Biochemist: The target is a DUF86 domain-containing protein from the Rhizobium/Agrobacterium group, and the site mixes acidic and hydrophobic side chains on a mostly helical surface. How does a nanobody cover the greasy parts without stranding carboxylates away from water?

The target sequence is: MPSSRPWVRVEDILENALAILEYTQGMELADYLSDRKTRDACERCLSRISEAAVKLGPFAEEAFPQHGWRGIRDIGNILRHEYDQVETVNIWDVITINLPPLIRDIEIALANRDISEV

The starting nanobody, our binder, is: EVQLVESGGGVVQPGGSLRLSCAASGFTKGSLRMAWYRQAAGIERELIASIMVTGVTAYVDSVKGRFTISRDNSENTMYLQMNSLRAEDTGLYYCARSRSFRSGIDYWGQGTLVTVSS

Structural biologist: We can compare mutants, bearing in mind that every complex is modelled and every outcome predicted, not measured. Numbering runs sequentially along each chain, not by an antibody scheme.

Biochemist: What happens with isoleucine in place of the binder's Gly30 and arginine in place of Phe101?

Structural biologist: Gly30, in CDR1, has no steady partner; Phe101, in CDR3, rests on target Glu11, Leu14 and Leu110. Predicted affinity decreases, so the starting design stays. The mutant has no reliable pose to explain why.

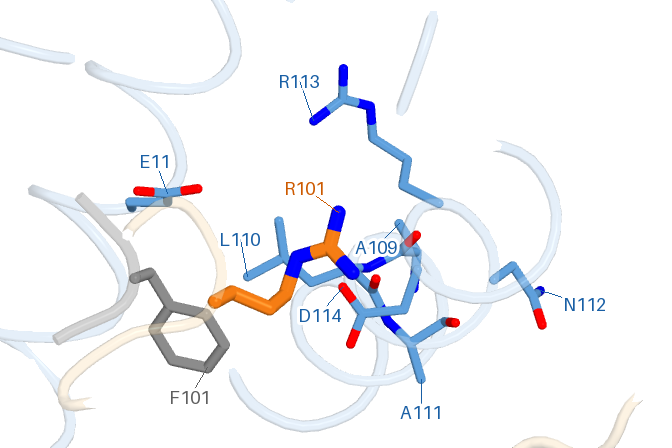
Arginine in place of Phe101, overlaid on the earlier pose near target Glu11 and Leu110, with the old side chain gray, the new orange and target residues blue. The close-ups each come from a single predicted structure, whose polar contacts are dashed; only those that persist from model to model count as bonds in the text.

Biochemist: And isoleucine in place of Leu32, with tyrosine in place of Val53?

Structural biologist: Leu32, in CDR1, grazes target Glu15 and Leu18; Val53, in CDR2, leans on Leu18. The modelled interaction gets stronger, and both replacements carry forward. Ile32 packs against Glu15 and Leu18, while Tyr53 keeps Leu18 and, like binder Thr54, gains a backbone hydrogen bond to target Glu107. Both loops seem better seated, though either replacement could be responsible.

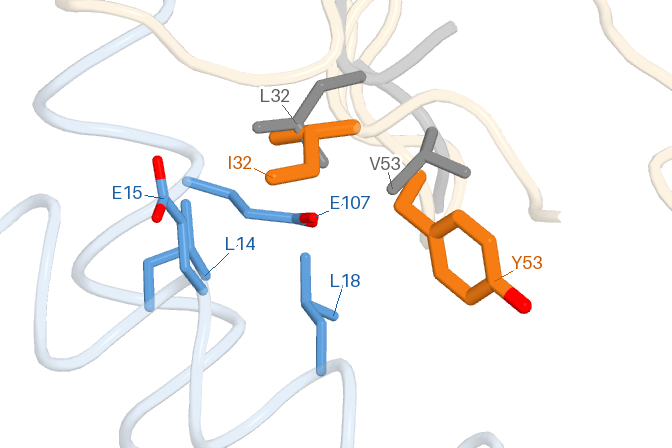
Tyrosine in place of Val53 and isoleucine in place of Leu32, near target Glu15, Leu18 and Glu107.

Biochemist: What about arginine in place of Met52 and histidine in place of Arg102?

Structural biologist: Met52, in CDR2, covers target Glu107, Leu110 and Ala111. Arg102, in CDR3, pairs with target Asp12 but lies near the target's positive Arg9. Predicted affinity decreases against the best design so far. Arg52 bridges to target Asp114 but leaves Ala111, and His102 loses the Asp12 pairing. The new salt bridge apparently cannot repay those losses.

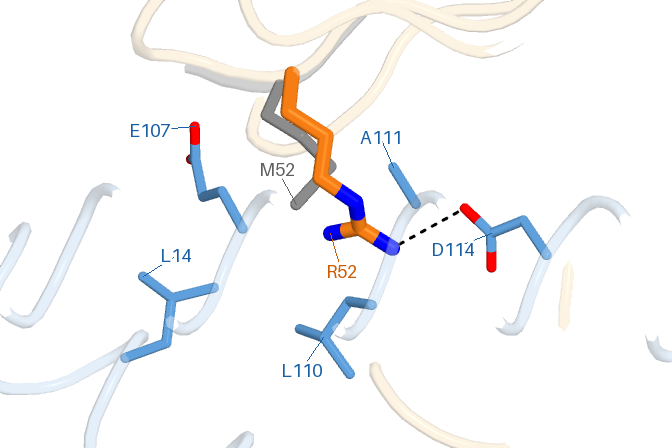
Arginine in place of Met52, near target Glu107, Leu110, Ala111 and Asp114.

Biochemist: Valine in place of Arg33, and tyrosine in place of Phe101?

Structural biologist: Arg33, in CDR1, forms a salt bridge with target Asp114; Phe101 contacts target Glu11 and Leu110. The modelled interaction gets much weaker. Tyr101 adds hydrogen bonds to target Glu15 and Glu107, but Val33 has no lasting contact. Removing Asp114's positive partner is the likely cost.

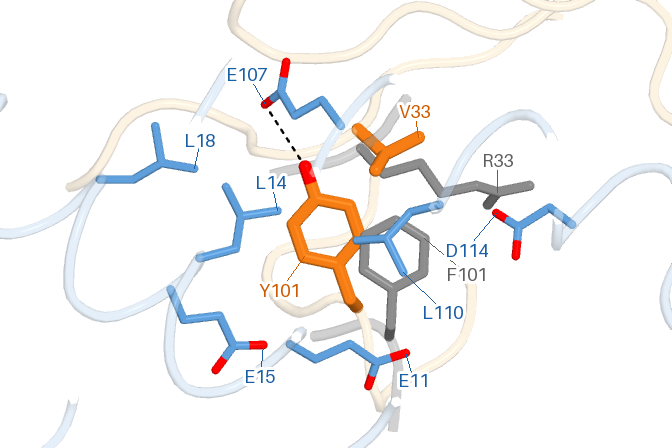
Tyrosine in place of Phe101 and valine in place of Arg33, near target Glu15, Glu107 and Asp114.

Biochemist: Suppose we have histidine in place of Arg33 and leucine in place of Tyr53.

Structural biologist: Arg33 holds target Asp114, while Tyr53 meets target Leu18 and Glu107. Predicted affinity decreases sharply. No dependable pose emerges, so I can only suggest that histidine, shorter and mostly neutral, substitutes poorly for arginine.

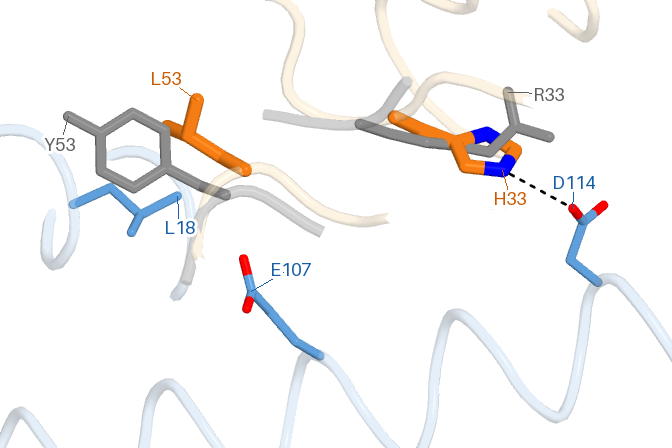
Leucine in place of Tyr53 and histidine in place of Arg33, with target Leu18, Glu107 and Asp114.

Biochemist: How about isoleucine in place of Ala58 and leucine in place of Phe101?

Structural biologist: Ala58, in CDR2, sits against target Ala111 and Ile115, and Phe101 against target Glu11 and Leu110. This mutant's modelled interaction is far weaker. Its placement is uncertain, so crowding at position 58 is only a guess.

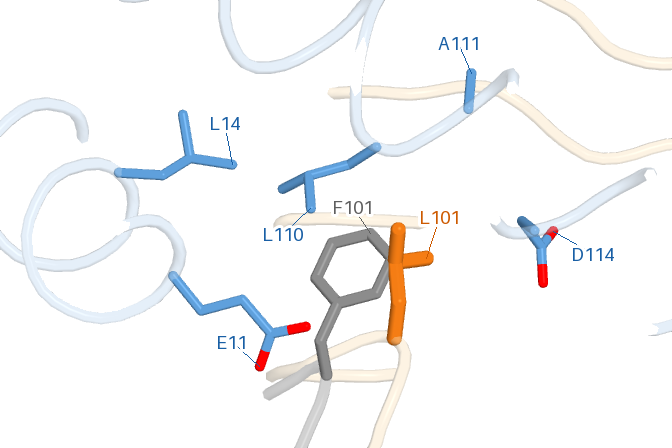
Leucine in place of Phe101, with target Glu11, Leu14 and Leu110.

Biochemist: Valine in place of Ile32, with threonine in place of Met52?

Structural biologist: Ile32 covers target Glu15 and Leu18; Met52 spans target Glu107, Leu110 and Ala111. Predicted affinity decreases greatly. Val32 only brushes the surface, and Thr52 hydrogen-bonds to Glu107 but gives up the other two. Both side chains look too short to maintain the packing.

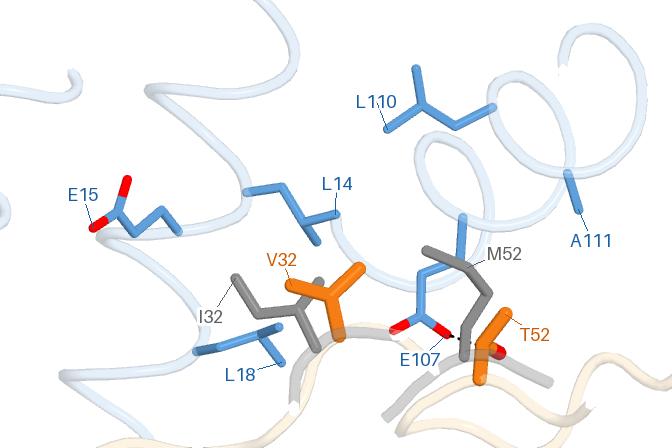
Threonine in place of Met52 and valine in place of Ile32, near target Leu18, Glu107 and Leu110.

Biochemist: What follows from tyrosine in place of Gly55 and proline in place of Ser100?

Structural biologist: Gly55, in CDR2, skims target Glu107, and Ser100, in CDR3, skims target Glu15. The modelled interaction gets much weaker. The binder docks differently, with Tyr55 hydrogen-bonded to target His81 and Pro100 near target Asn90. Losing a flexible glycine or adding a rigid proline may distort the loops.

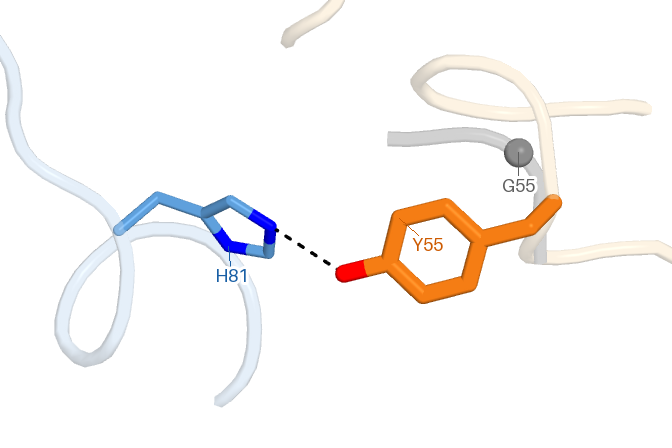
Tyrosine in place of Gly55 near target His81, with the old binder overlaid on the new pose.

Biochemist: And arginine in place of Phe101, with serine in place of Arg102?

Structural biologist: Phe101 lies on target Glu11 and Leu110; Arg102 pairs with target Asp12, close to target Arg9. Predicted affinity increases, making this the best design so far. Arg101 takes over the Asp12 salt bridge, Ser102 grazes Glu11, and binder Ser50 gains a hydrogen bond to target Asp114. Moving the charge probably preserves the attraction while easing repulsion from Arg9.

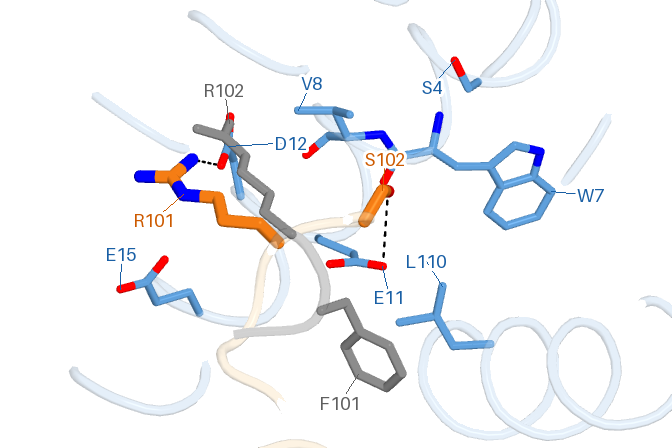
Arginine in place of Phe101 and serine in place of Arg102, near target Glu11, Asp12 and Leu110.

Biochemist: Lysine in place of Ser50, and isoleucine in place of Val56?

Structural biologist: Both are in CDR2, where Ser50 bonds to target Asp114 and Val56 touches target Glu107 and Ile108. Predicted affinity decreases steeply. Ile56 keeps those contacts, but Lys50 reaches the target backbone at Asp114 and Glu117, the pose shifts, and binder Arg33 loses Asp114. The long lysine may displace that salt bridge.

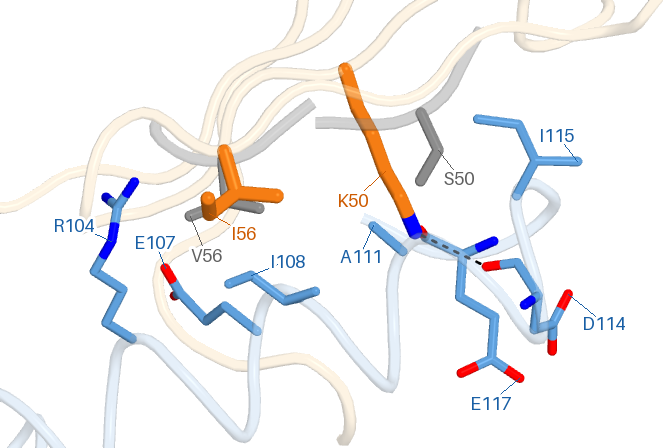
Isoleucine in place of Val56 and lysine in place of Ser50, near target Ile108, Asp114 and Glu117.

Biochemist: What about valine in place of Tyr53 and tyrosine in place of Arg101?

Structural biologist: Tyr53 engages target Leu18 and Glu107; Arg101 pairs with target Asp12. The modelled interaction gets far weaker. Val53 retains Leu18, but the backbone hydrogen bonds from binder positions 53 and 54 disappear. Tyr101 lies against target Glu11, Leu14 and Leu110, which seemingly cannot compensate for the lost bonds and salt bridge.

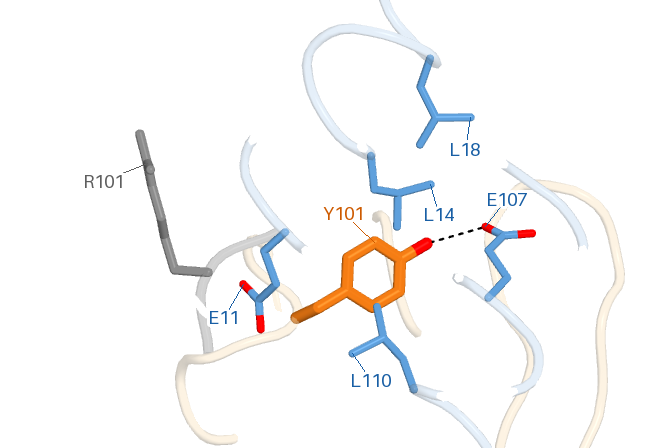
Tyrosine in place of Arg101 near target Glu11, Leu14 and Leu110, with the old binder overlaid on the new pose.

Biochemist: Arginine in place of Lys29, with valine in place of Ala58?

Structural biologist: Lys29, in CDR1, hardly reaches target Glu22; Ala58 fits against target Ala111 and Ile115. Predicted affinity decreases. Arg29 gains a salt bridge to target Glu15 and Val58 keeps alanine's partners, but the binder's framework Val60 loses Ile115. Extra bulk at 58 may prop that edge away.

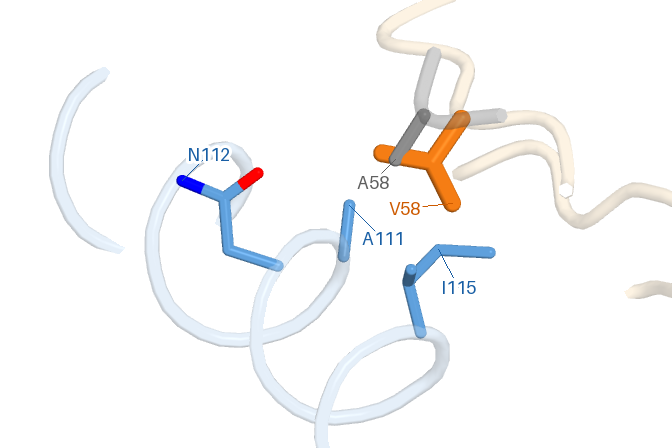
Valine in place of Ala58, near target Ala111, Asn112 and Ile115.

Biochemist: Take valine in place of Ile32 and asparagine in place of Tyr59.

Structural biologist: Ile32 presses on target Glu15 and Leu18, while Tyr59, in CDR2, just brushes target Ile115. The modelled interaction gets much weaker. Val32 loses steady contact, and Asn59 remains marginal. Again valine looks too short, although losing Tyr59 could also disturb the binder itself.

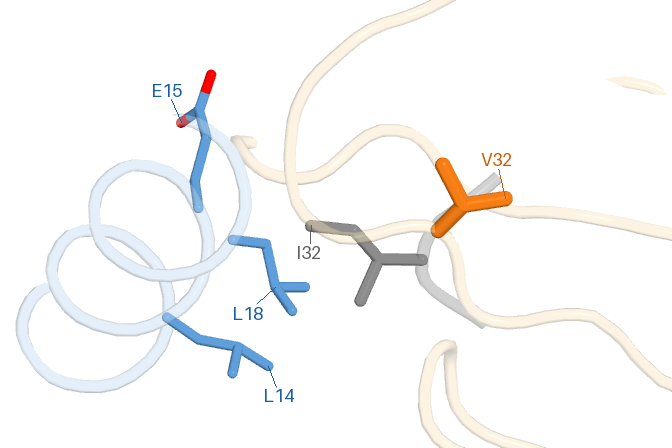
Valine in place of Ile32, near target Leu14, Glu15 and Leu18.

Biochemist: Histidine in place of Arg33, together with arginine in place of Met52?

Structural biologist: Arg33 now bridges target Glu11 and Asp114; Met52 covers target Glu107, Leu110 and Ala111. There is a large decrease in predicted affinity. Arg52 pairs with Asp114, but His33 scarcely reaches it and binder Ser50 loses its hydrogen bond. A positive charge supplied from elsewhere appears not to substitute for Arg33.

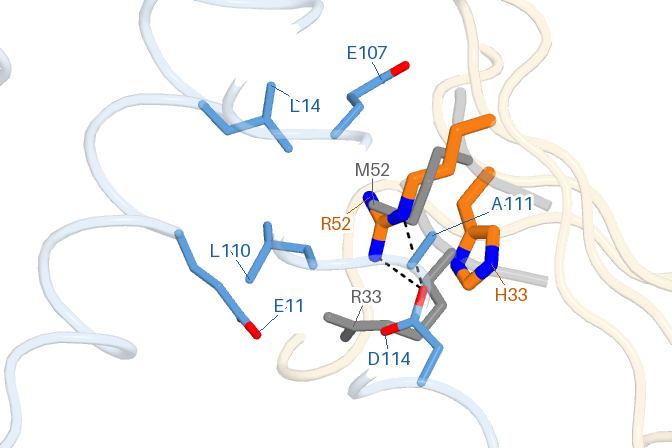
Arginine in place of Met52 and histidine in place of Arg33, near target Glu11, Leu110 and Asp114.

Biochemist: And glutamate in place of Tyr53, with histidine in place of Thr54?

Structural biologist: Both old residues hydrogen-bond to target Glu107, and Tyr53 also covers target Leu18. The modelled interaction gets far weaker. There is no trustworthy pose to inspect, but this acidic surface would plausibly repel another carboxylate.

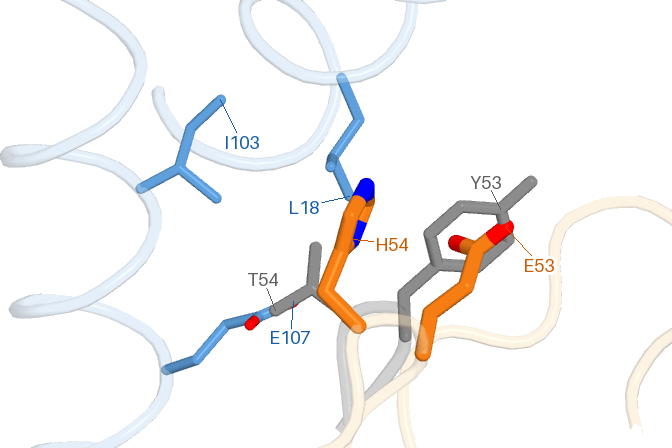
Histidine in place of Thr54 and glutamate in place of Tyr53, with target Leu18, Ile103 and Glu107.

Biochemist: What about isoleucine in place of Gly30 and serine in place of Arg99?

Structural biologist: Neither Gly30 nor CDR3's Arg99 has a steady target partner. Predicted affinity increases, and both replacements join the best design so far. Ile30 covers target Leu18, Ala19 and Glu22, binder Ile32 adds target Glu11 and Leu14, and Ser99 grazes Glu11. Broader packing probably helps, but context matters: Ile30 with Arg101 lowers predicted affinity in the starting design, which still has arginines at 99 and 102.

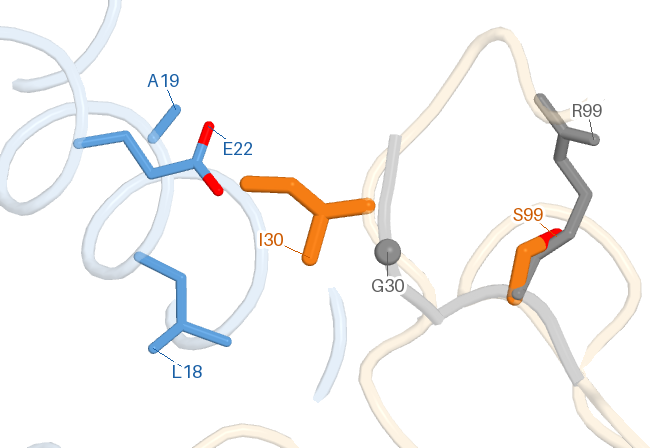
Isoleucine in place of Gly30 and serine in place of Arg99, with target Leu18, Ala19 and Glu22 and the old binder overlaid on the new pose.

Biochemist: Threonine in place of Tyr53, and phenylalanine in place of Ser103?

Structural biologist: Tyr53 now hydrogen-bonds to target Glu22 besides meeting Leu18 and Glu107; Ser103, in CDR3, skims target Glu11. Predicted affinity decreases sharply. Thr53 loses Glu22, Phe103 finds no steady partner, and binder Ile30 loses its packing. The tyrosine may help hold Ile30 against the helix.

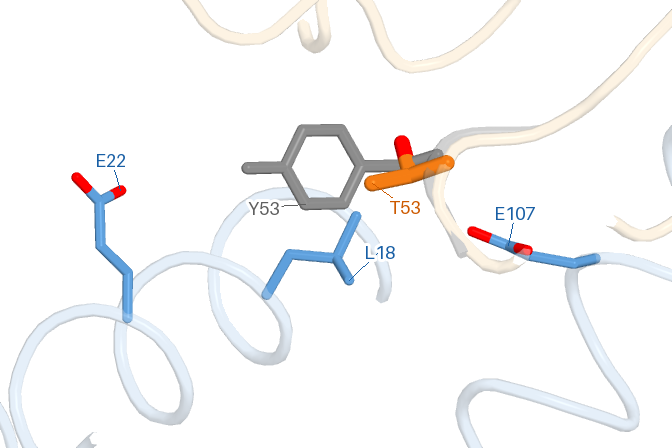
Threonine in place of Tyr53, near target Leu18, Glu22 and Glu107.

Biochemist: How about glycine in place of Met52 and leucine in place of Tyr53?

Structural biologist: Together, Met52 and Tyr53 reach target Leu18, Glu22, Glu107, Leu110 and Ala111. The modelled interaction gets much weaker. The mutant has no convincing pose, so lost central packing is a plausible but unconfirmed cause.

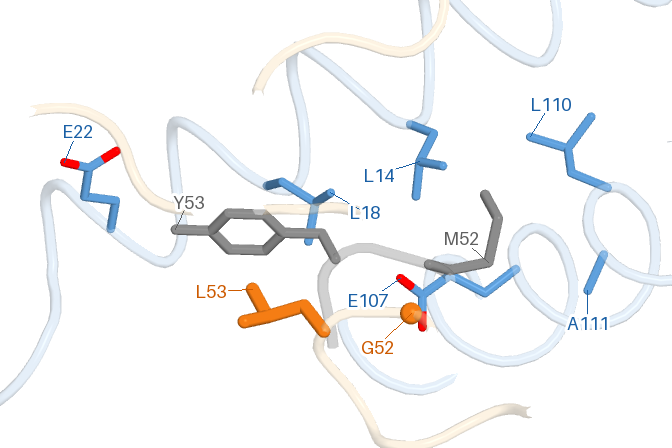
Leucine in place of Tyr53 and glycine in place of Met52, with target Leu18, Glu22, Glu107 and Leu110.

Biochemist: Tyrosine in place of Thr57, with glutamate in place of Ala58?

Structural biologist: Thr57, in CDR2, lightly touches target Ala111; Ala58 rests on that residue and target Ile115. Predicted affinity decreases greatly. Tyr57 makes no lasting contact, Glu58 keeps alanine's partners, and binder Arg33 loses target Glu11. A larger, charged side chain probably suits this hydrophobic patch poorly.

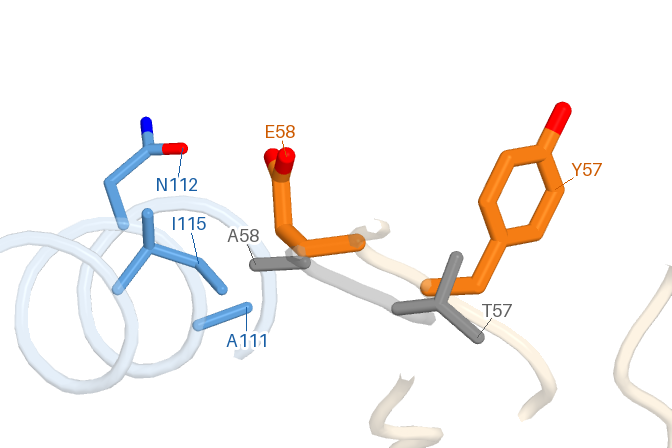
Glutamate in place of Ala58 and tyrosine in place of Thr57, near target Ala111, Asn112 and Ile115.

Biochemist: Which design comes out best overall?

Structural biologist: The one carrying Ile30, Ile32, Tyr53, Ser99, Arg101 and Ser102. Its predicted affinity is far above the starting design's, and its interface is modelled with confidence.

Its sequence is: EVQLVESGGGVVQPGGSLRLSCAASGFTKISIRMAWYRQAAGIERELIASIMYTGVTAYVDSVKGRFTISRDNSENTMYLQMNSLRAEDTGLYYCARSSSRSSGIDYWGQGTLVTVSS

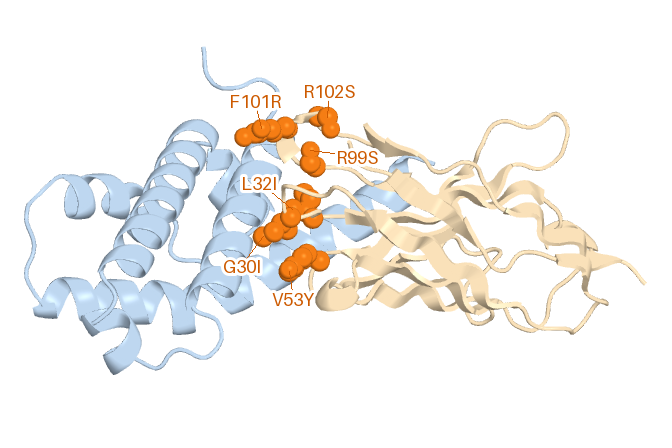
The whole final complex, with the target pale blue, the binder pale orange and side chains that differ from the start as orange spheres.

Biochemist: So what does this target want from a binder?

Structural biologist: The predictions favor hydrophobic packing combined with well-placed partners for the acids. Binder Ile30, Ile32 and Tyr53 gather around target Leu18, the long Met52 covers target Leu110 and Ala111, and the small Ala58 fits beside target Ile115. Binder Val56 and framework Leu47 extend that packing. Among the polar contacts, binder Arg33 pairs with target Glu11 and Asp114, and Arg101 with Asp12, while binder Ser50, Tyr53, Thr54 and Ser100 hydrogen-bond to target Asp114, Glu22, Glu107 and Glu15, respectively.

They disfavor replacing the binder's Arg33, shrinking positions 32, 52 or 53, enlarging 50 or 58, and adding glutamate at 53 or 58. A new salt bridge is no guarantee of improvement when existing contacts are lost. Because the replacements come in pairs, these preferences for individual positions remain inferences.